The target is a putative toxin-antitoxin system toxin component of the PIN family, from Bacteroidota.

Target sequence: MISRFVLDTNTIISAVLSPFSTNAEVLKKSLLIGAPVFSENVFNELNEVILRKKFDRYFSIKDRIRIIESLRSRFLFVEVSSNIHICRDPKDDMFLNLAIDAKATCIVTGDADLLELNPFKGIPILSPREFLEKYQNMV

Starting binder sequence: MAKKLSKKEKERIKNIASKKSSTEINAEFKRFTDDDDVDDEDFDEFMKVQFRYDAEYYFKREGLTDEEVEELFDKQLEEFEKKKEKQ

In silico complex, binder last:
């Protein structure tokens, strides 16, 4: 019914660091036309990565907590029971498992290893640019 | 105060960005976010390259003039520098 989108961790972090970027447009468009989704594992990775010390120069810890809470409130949480293990980087399996259990419309990633799996069980895997080209005109 | 790039520095960043693919940009971003030992100046340099890469991509997609691409890049850089100053 509502379109559901899996965005990988790099897409989300890049979007929040670079508000006028391709990835920021992906995040905004996904929220406008449907719902980006989290699983517990995907949310936990985002939370861990964005709180790393290297980001202290760009975001206070308070601002990063606010961003995480905003994303948590706007993303649709999906419980994951799938347990597929096919990615070269095993950490990336969680995006595929989330996509299956969310019945995702597509996965959006800039990762060449994930893009090479397109389509995954009928689910398109699109680059940020491919996502925007496909959905640019939707409201 | 936000630090502005000179014309020479902007041209250097433009030249670097013109040689990148989208998957190379993504892999470099992932490396910088994953590696705690990356120098802050190297990460800042990469972010400027990414800003320029995205501005040029908008040019191809939206029919922006060269001046509009420069304005978009300057705006992205200004916002990035504002975030650093708030810290």
């Amino acid at each position: 019914m509502i379109s559901r989108f899996v965005l990988d961790t790099n897409t989300i972090i890049s979007a929040v660091l670079s508000p006028f970027s391709t990835n920021a447009e992906v995040l905004k468009k996904s929220l406008l036309i449907g719902a980006p989704v989290f699983s517990e594992n995907v949310f936990n990775e985002l939370n861990e990565v964005i709180l790393r010390k290297k980001f202290d120069r760009y975001f206070s810890i308070k601002d990063r907590i606010r961003i995480i809470e905003s994303l948590r409130s706007r993303f649709l949480f999906v419980e994951v029971s799938s347990n597929i293990h096919i990615c070269r980087d095993p950490k990336d399996d969680m995006f595929l498992n989330l996509a299956i259990d969310a019945k995702a419309t597509c996965i959006v990633t800039g990762d060449a290893d994930l893009l090479e799996l397109n389509p995954f069980k009928g689910i398109p895997i699109l680059s940020p640019r491919e996502f925007l080209e496909k959905y640019q005109n939707m409201v | 105060m936000a630090k502005k790039l000179s014309k020479k520095e902007k041209e250097r960043i433009k030249n670097i960005a013109s040689k990148k693919s989208s998957t190379e940009i993504n892999a470099e971003f992932k490396r910088f976010t994953d590696d705690d030992d990356v120098d802050d100046e190297d990460f800042d340099e990469f972010m400027k390259v990414q800003f320029r890469y995205d501005a040029e991509y908008y040019f191809k997609r939206e029919g922006l003039t060269d001046e509009e691409v420069e304005e978009l890049f300057d705006k992205q850089l200004e916002e990035f520098e504002k975030k650093k100053e708030k810290q």

All structures and binding outcomes here are computed predictions, not measurements.

## Design 1

What do D40E/L72D do to the starting binder? Predicted affinity decreases. Glu40 in helix 3 keeps the salt bridge that aspartate made with target Arg57, while Asp72 in helix 4 loses leucine's faint contact with target Phe20. A charge may suit that aromatic neighbor poorly, but neither change is tested alone.

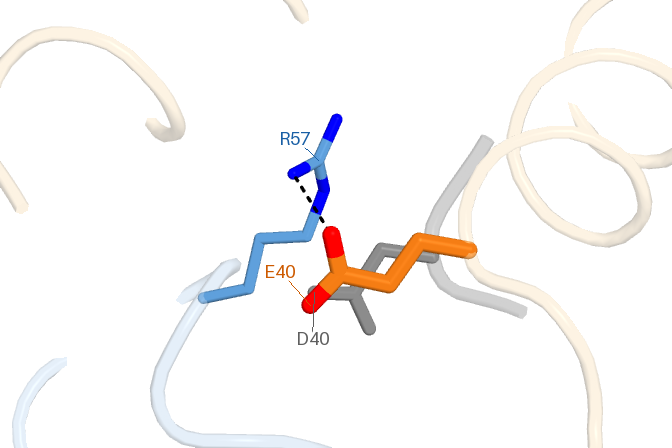
D40E beside target Arg57, with the old side chain gray, the new one orange and target residues blue. Each close-up shows one of several predicted models, with close polar atoms joined by dashes; the description keeps to bonds found in a majority of the models.

## Design 2

How does the starting binder respond to F43V/R61Y/E62Y, all in helix 3? It underperforms in silico. Val43 still rests against target Tyr58, with a smaller side chain. Tyr61 trades arginine's hydrogen bond to target Gln136 for packing against Leu132 and Gln136, and Tyr62 gains a hydrogen bond to target Glu25. The new aromatic contacts apparently fail to make up for what is lost.

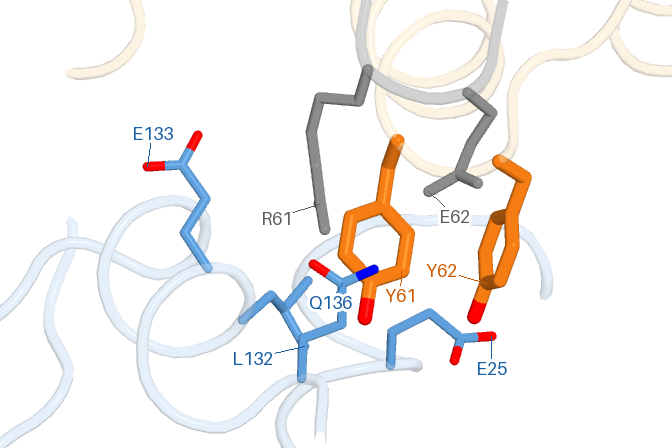
R61Y/E62Y with target Glu25, Leu132, Glu133 and Gln136.

## Design 3

What happens with F29Y/D35N/M47S? Predicted affinity decreases sharply, and no reliable complex emerges. In the starting binder, Phe29 in helix 2 nestles against target Asn10, Ile13, Ser14 and Leu17, where an added hydroxyl may not fit. Loop residue Asp35 bonds to target Lys54 through its backbone, and Met47 grazes target Leu17 and Ser18, so those changes could also contribute.

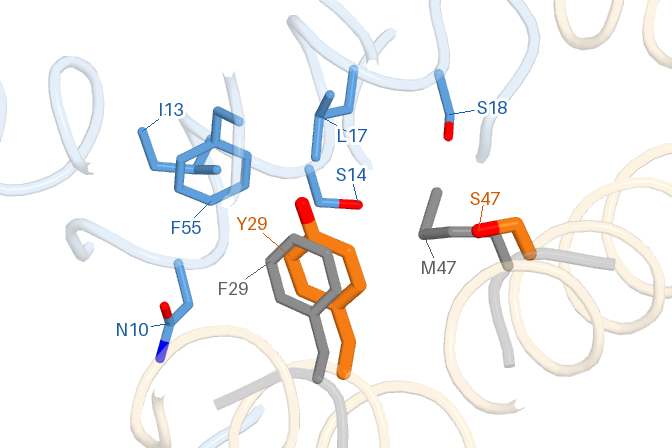
F29Y/M47S with target Asn10, Ile13, Ser14, Leu17, Ser18 and Phe55.

## Design 4

Where do F29N/Q50F leave the binder? It is expected to be a much weaker binder, with no dependable placement on the target. Small, polar asparagine probably cannot replace Phe29's ring against target Ile13 and Leu17. In helix 3, phenylalanine also cannot make Gln50's hydrogen bond to target Ser14.

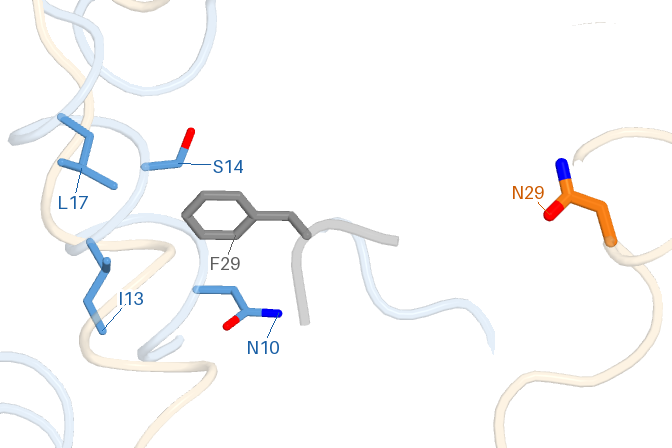
F29N laid onto the earlier design's pose, with target Asn10, Ile13, Ser14 and Leu17.

## Design 5

What is the effect of D54S/R61K/Q76L? They are predicted to diminish binding greatly, leaving the pose uncertain. Each replaces a hydrogen-bonding residue: Asp54 bonds to target Thr22, Arg61 to target Gln136, and Gln76 to the backbone of target Phe20. Serine may be too short to stand in for aspartate, though the three effects cannot be separated.

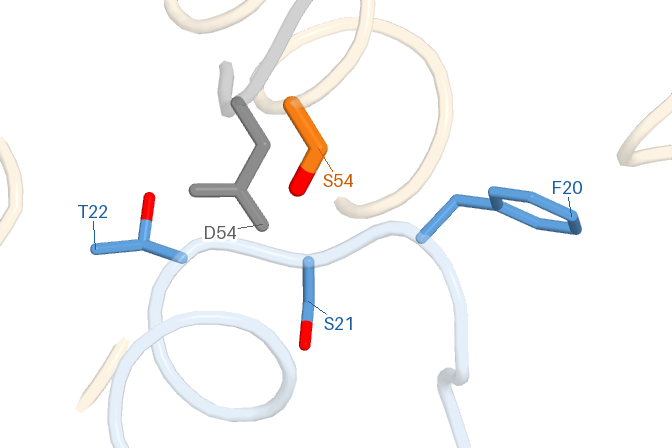
D54S with target Phe20, Ser21 and Thr22.

## Design 6

How do D36E/F80W/Q87R compare with the starting binder? Predicted affinity is about unchanged. Glu36, like aspartate, only brushes target Lys54. Trp80 in helix 4 extends its packing from target Tyr58 to Leu17, and Arg87 in the terminal loop exchanges target Phe59 and Ser60 for Asp56 while keeping Arg57. Binder Asp44 loses its bonds to target Arg57 and Tyr58, so gains and losses may cancel. The starting binder remains the best design so far.

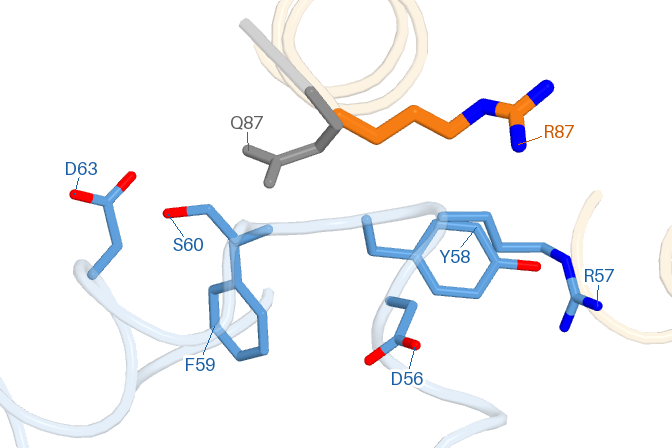
Q87R with target Asp56, Arg57, Tyr58, Phe59, Ser60 and Asp63.

## Design 7

What follows from Y57D/Q87E? The pair is expected to reduce affinity substantially, and the binder finds no convincing pose. Tyr57 in helix 3 lightly touches target Arg129, while Gln87 lies against target Arg57, Phe59 and Ser60. Acids might seem well matched to those arginines, so the contacts offer no clear explanation.

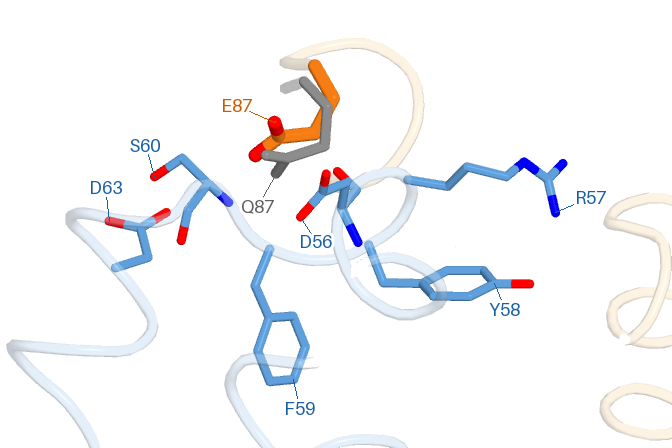
Q87E laid onto the earlier design's pose, with target Asp56, Arg57, Tyr58, Phe59, Ser60 and Asp63.

## Design 8

How does the binder fare with Y58W/K75R/F80L? This design is expected to be a weaker binder. Trp58 still meets target Glu25 and Leu80 still meets target Tyr58, but Arg75 loses lysine's packing against target Phe20. Hydrogen bonds from binder Asn26 to target Gly110 and from binder Asp54 to target Thr22 also disappear, suggesting that the binder sits differently.

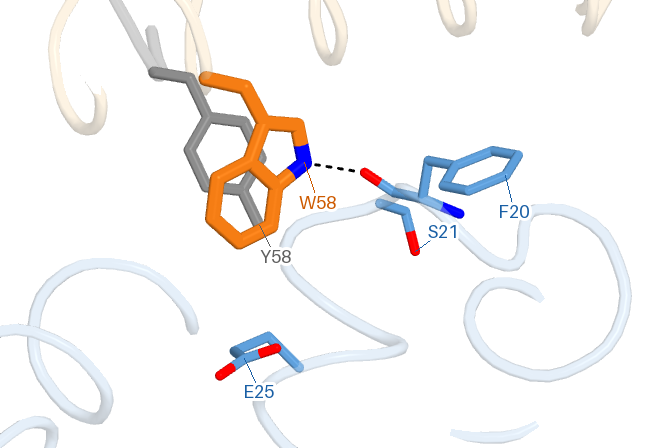
Y58W with target Phe20, Ser21 and Glu25.

## Design 9

What comes of F29W/Y53F? Predicted affinity decreases steeply, with no trustworthy complex. Tyr53 in helix 3 has only a glancing contact with target Arg129, so Phe29 is the likelier cause. Tryptophan may be too bulky for the site around target Ile13 and Leu17.

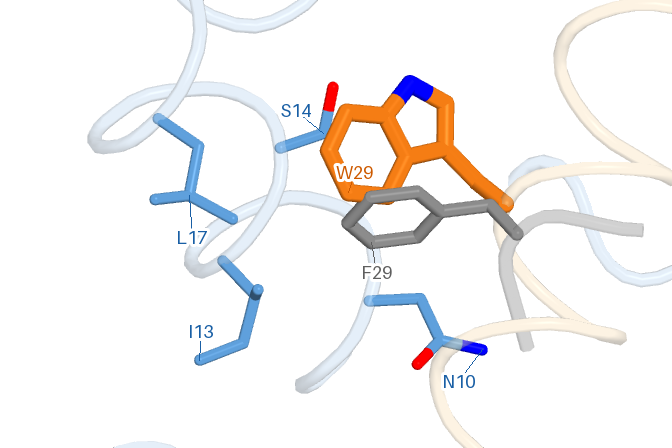
F29W with target Asn10, Ile13, Ser14 and Leu17.

## Design 10

What do F80W/K83Y in helix 4 bring? The design performs about the same in silico and is not kept. Trp80 stays against target Tyr58. Tyr83 exchanges lysine's hydrogen bonds to the backbone of target Val16 and Leu17 for packing against Leu17, Tyr58 and Phe59. Binder Asp44 again loses its bonds to target Arg57 and Tyr58, a possible cost of the Trp80 shared with design 6.

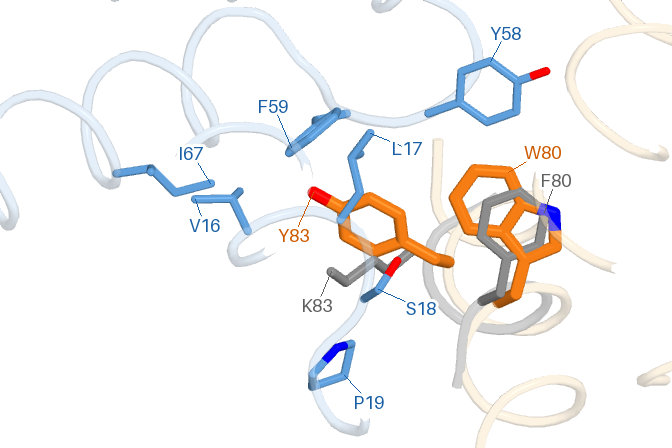
F80W/K83Y with target Val16, Leu17, Ser18, Pro19, Tyr58, Phe59 and Ile67.

## Design 11

What is the result of S22A/T33V in helix 2? The design outperforms the starting binder in silico. Position 22 has no stable target contact either way. Val33 keeps threonine's packing against target Phe55 and its backbone hydrogen bond to target Arg52, and adds another to target Lys54. A methyl in place of a hydroxyl plausibly suits Phe55, while alanine may steady the helix. Both changes carry forward in the best design so far.

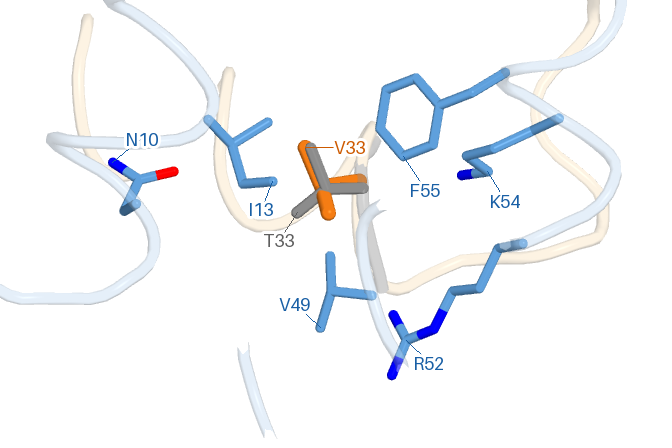
T33V with target Asn10, Ile13, Val49, Arg52, Lys54 and Phe55.

## Design 12

What happens when Y53N/K83L/Q87N are added to design 11? They are predicted to boost binding. Asn53 forms a hydrogen bond to target Arg129, where tyrosine had no lasting contact, and neighboring Asp54 gains a salt bridge to the same arginine. Leu83 gives up a hydrogen bond to the backbone of target Val16 but packs against the hydrophobic Leu17, Tyr58 and Phe59. Asn87 adds hydrogen bonds to the backbone of target Tyr58 and Ser60.

Tyr83 made similar contacts without a net gain, so Leu83 cannot be credited alone. All three changes join the best design so far.

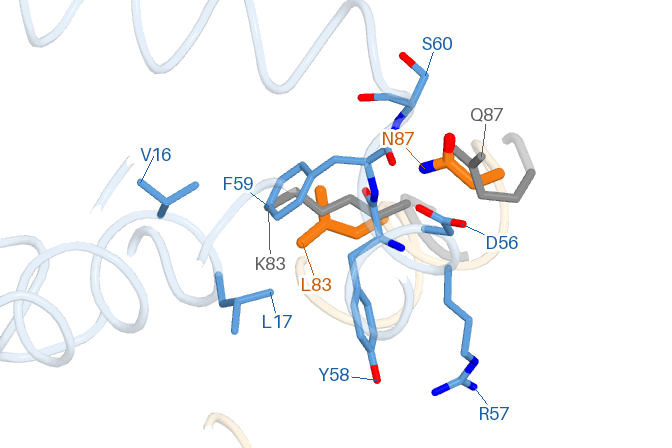
K83L/Q87N with target Val16, Leu17, Asp56, Arg57, Tyr58, Phe59 and Ser60.

## Design 13

How do Y57F/K75I affect design 12? They are expected to reduce affinity. Tyr57 now packs against target Thr22 and Arg129, whereas Phe57 only skims Arg129. Ile75 preserves lysine's contact with target Phe20. The missing hydroxyl is thus the likelier cause, since it may hold the ring against this polar patch.

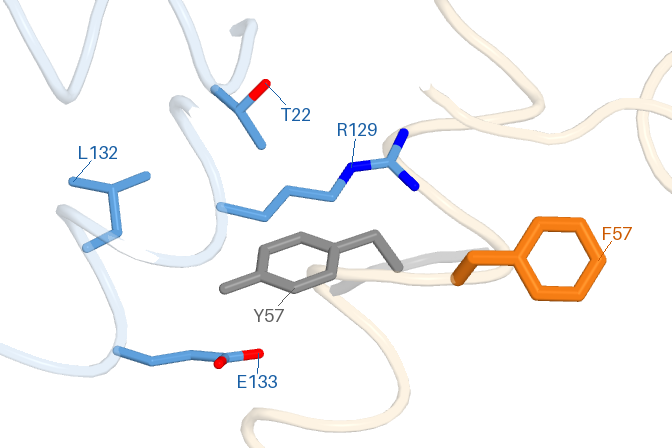
Y57F with target Thr22, Arg129, Leu132 and Glu133.

## Design 14

How does design 12 take to Q50E/F51E in helix 3? Predicted affinity decreases markedly, and the pose becomes unreliable. In design 12, Gln50 lightly touches target Ser14 and Ser18, and Phe51 grazes Ser18. Such modest contacts do not explain the drop, though placing two acids against an uncharged surface could be costly.

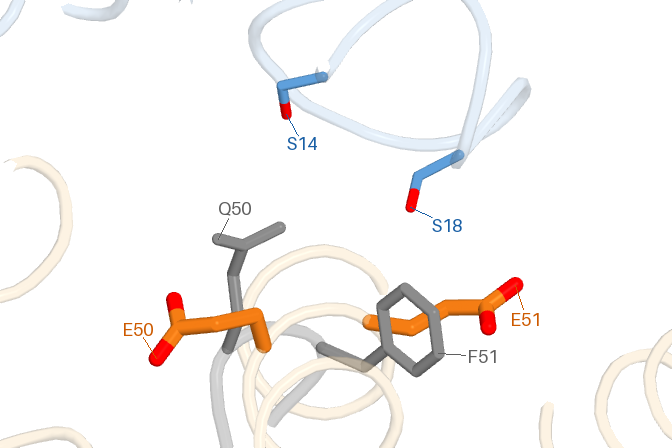
Q50E/F51E with target Ser14 and Ser18.

## Design 15

What do D36N/D54G do to design 12? They are predicted to diminish binding severely, and no credible complex forms. Loop residue Asp36 hardly meets target Lys54, but Asp54 hydrogen-bonds to both the side chain and backbone of target Thr22 and pairs with target Arg129. Glycine offers none of these side-chain interactions and may loosen helix 3, making it the likelier cause.

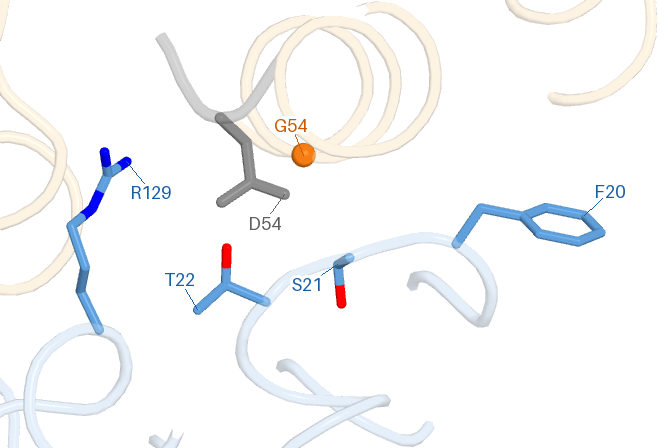
D54G with target Phe20, Ser21, Thr22 and Arg129.

## Design 16

How does design 12 fare with F59Q/Q76M? Predicted affinity increases. Position 59 in helix 3 makes no consistent target contact before or after. Met76 loses glutamine's hydrogen bond to the backbone of target Phe20 but keeps packing against that residue. Flexible, nonpolar methionine may suit the ring, although the contacts alone do not explain the gain, and leucine here was part of the much weaker prediction for design 5. Both changes are kept, making this the best design so far.

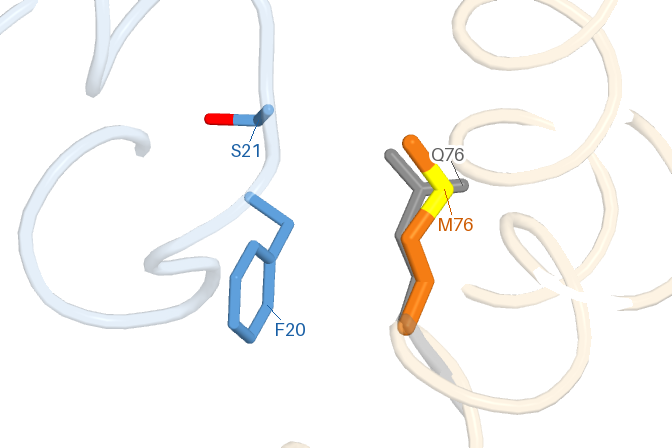
Q76M with target Phe20 and Ser21.

## Design 17

What do F29L/D54P do to design 16? The result is expected to be a far weaker binder, with no well-defined pose. Leucine is hydrophobic but lacks the flat ring that Phe29 sets against target Asn10, Ile13, Ser14 and Leu17. Proline removes Asp54's bonds to target Thr22 and Arg129 and probably distorts helix 3. Either change could be responsible.

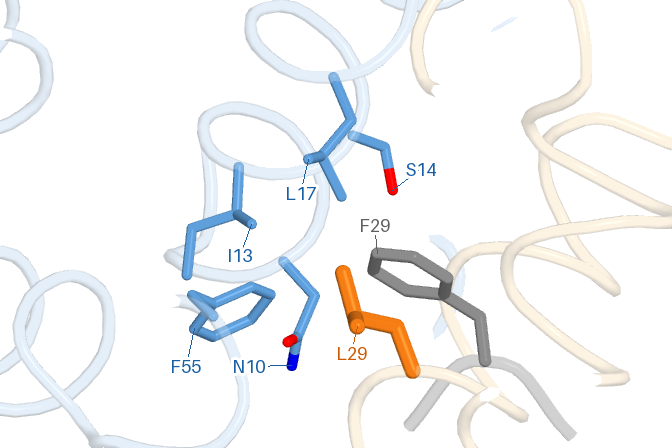
F29L with target Asn10, Ile13, Ser14, Leu17 and Phe55.

## What the predictions favor

The overall best is design 16, which carries S22A/T33V/Y53N/F59Q/Q76M/K83L/Q87N and is expected to be a far stronger binder than the starting design.

Final binder sequence: MAKKLSKKEKERIKNIASKKSATEINAEFKRFVDDDDVDDEDFDEFMKVQFRNDAEYYQKREGLTDEEVEELFDKMLEEFEKLKEKN

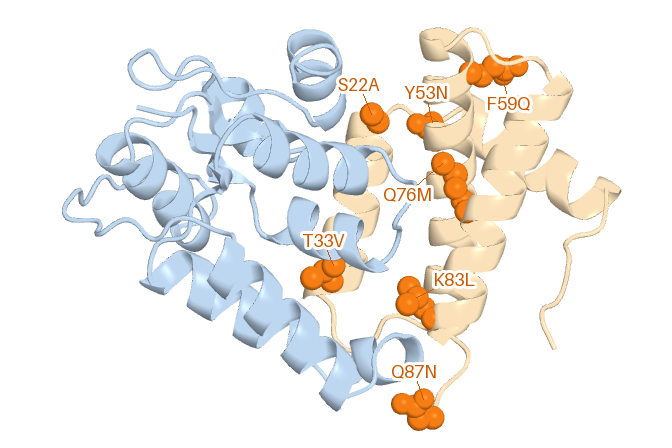
The final complex, with the target pale blue, the binder pale orange and side chains that differ from the start as orange spheres.

The predictions favor keeping binder Phe29 against target Ile13 and Leu17, and binder Asp54 between target Thr22 and Arg129. Every design replacing either has a far lower predicted affinity, although each also carries other changes.

Around these anchors, they favor polar groups on helix 3. Binder Gln50 hydrogen-bonds to target Ser14, Asn53 to target Arg129 and Tyr57 to target Glu133. Binder Tyr58 and Arg61 engage target Glu25, while binder Asp40 and Asp44 pair with target Arg57.

The target's hydrophobic patches appear to suit nonpolar side chains of moderate size: binder Val33 at target Phe55, Met76 at target Phe20, and Leu83 at target Leu17, Tyr58 and Phe59. Binder Phe43 and Phe80 also rest against target Tyr58. Asn87 is less certain, as its contacts are not evident in the final complex.

The predictions argue against resizing Phe29, shortening Asp54, removing Tyr57's hydroxyl, or introducing acids at binder positions 50 and 51 or 57 and 87. Larger aromatics at positions 80 and 83 add contacts but bring no predicted gain in the combinations tried.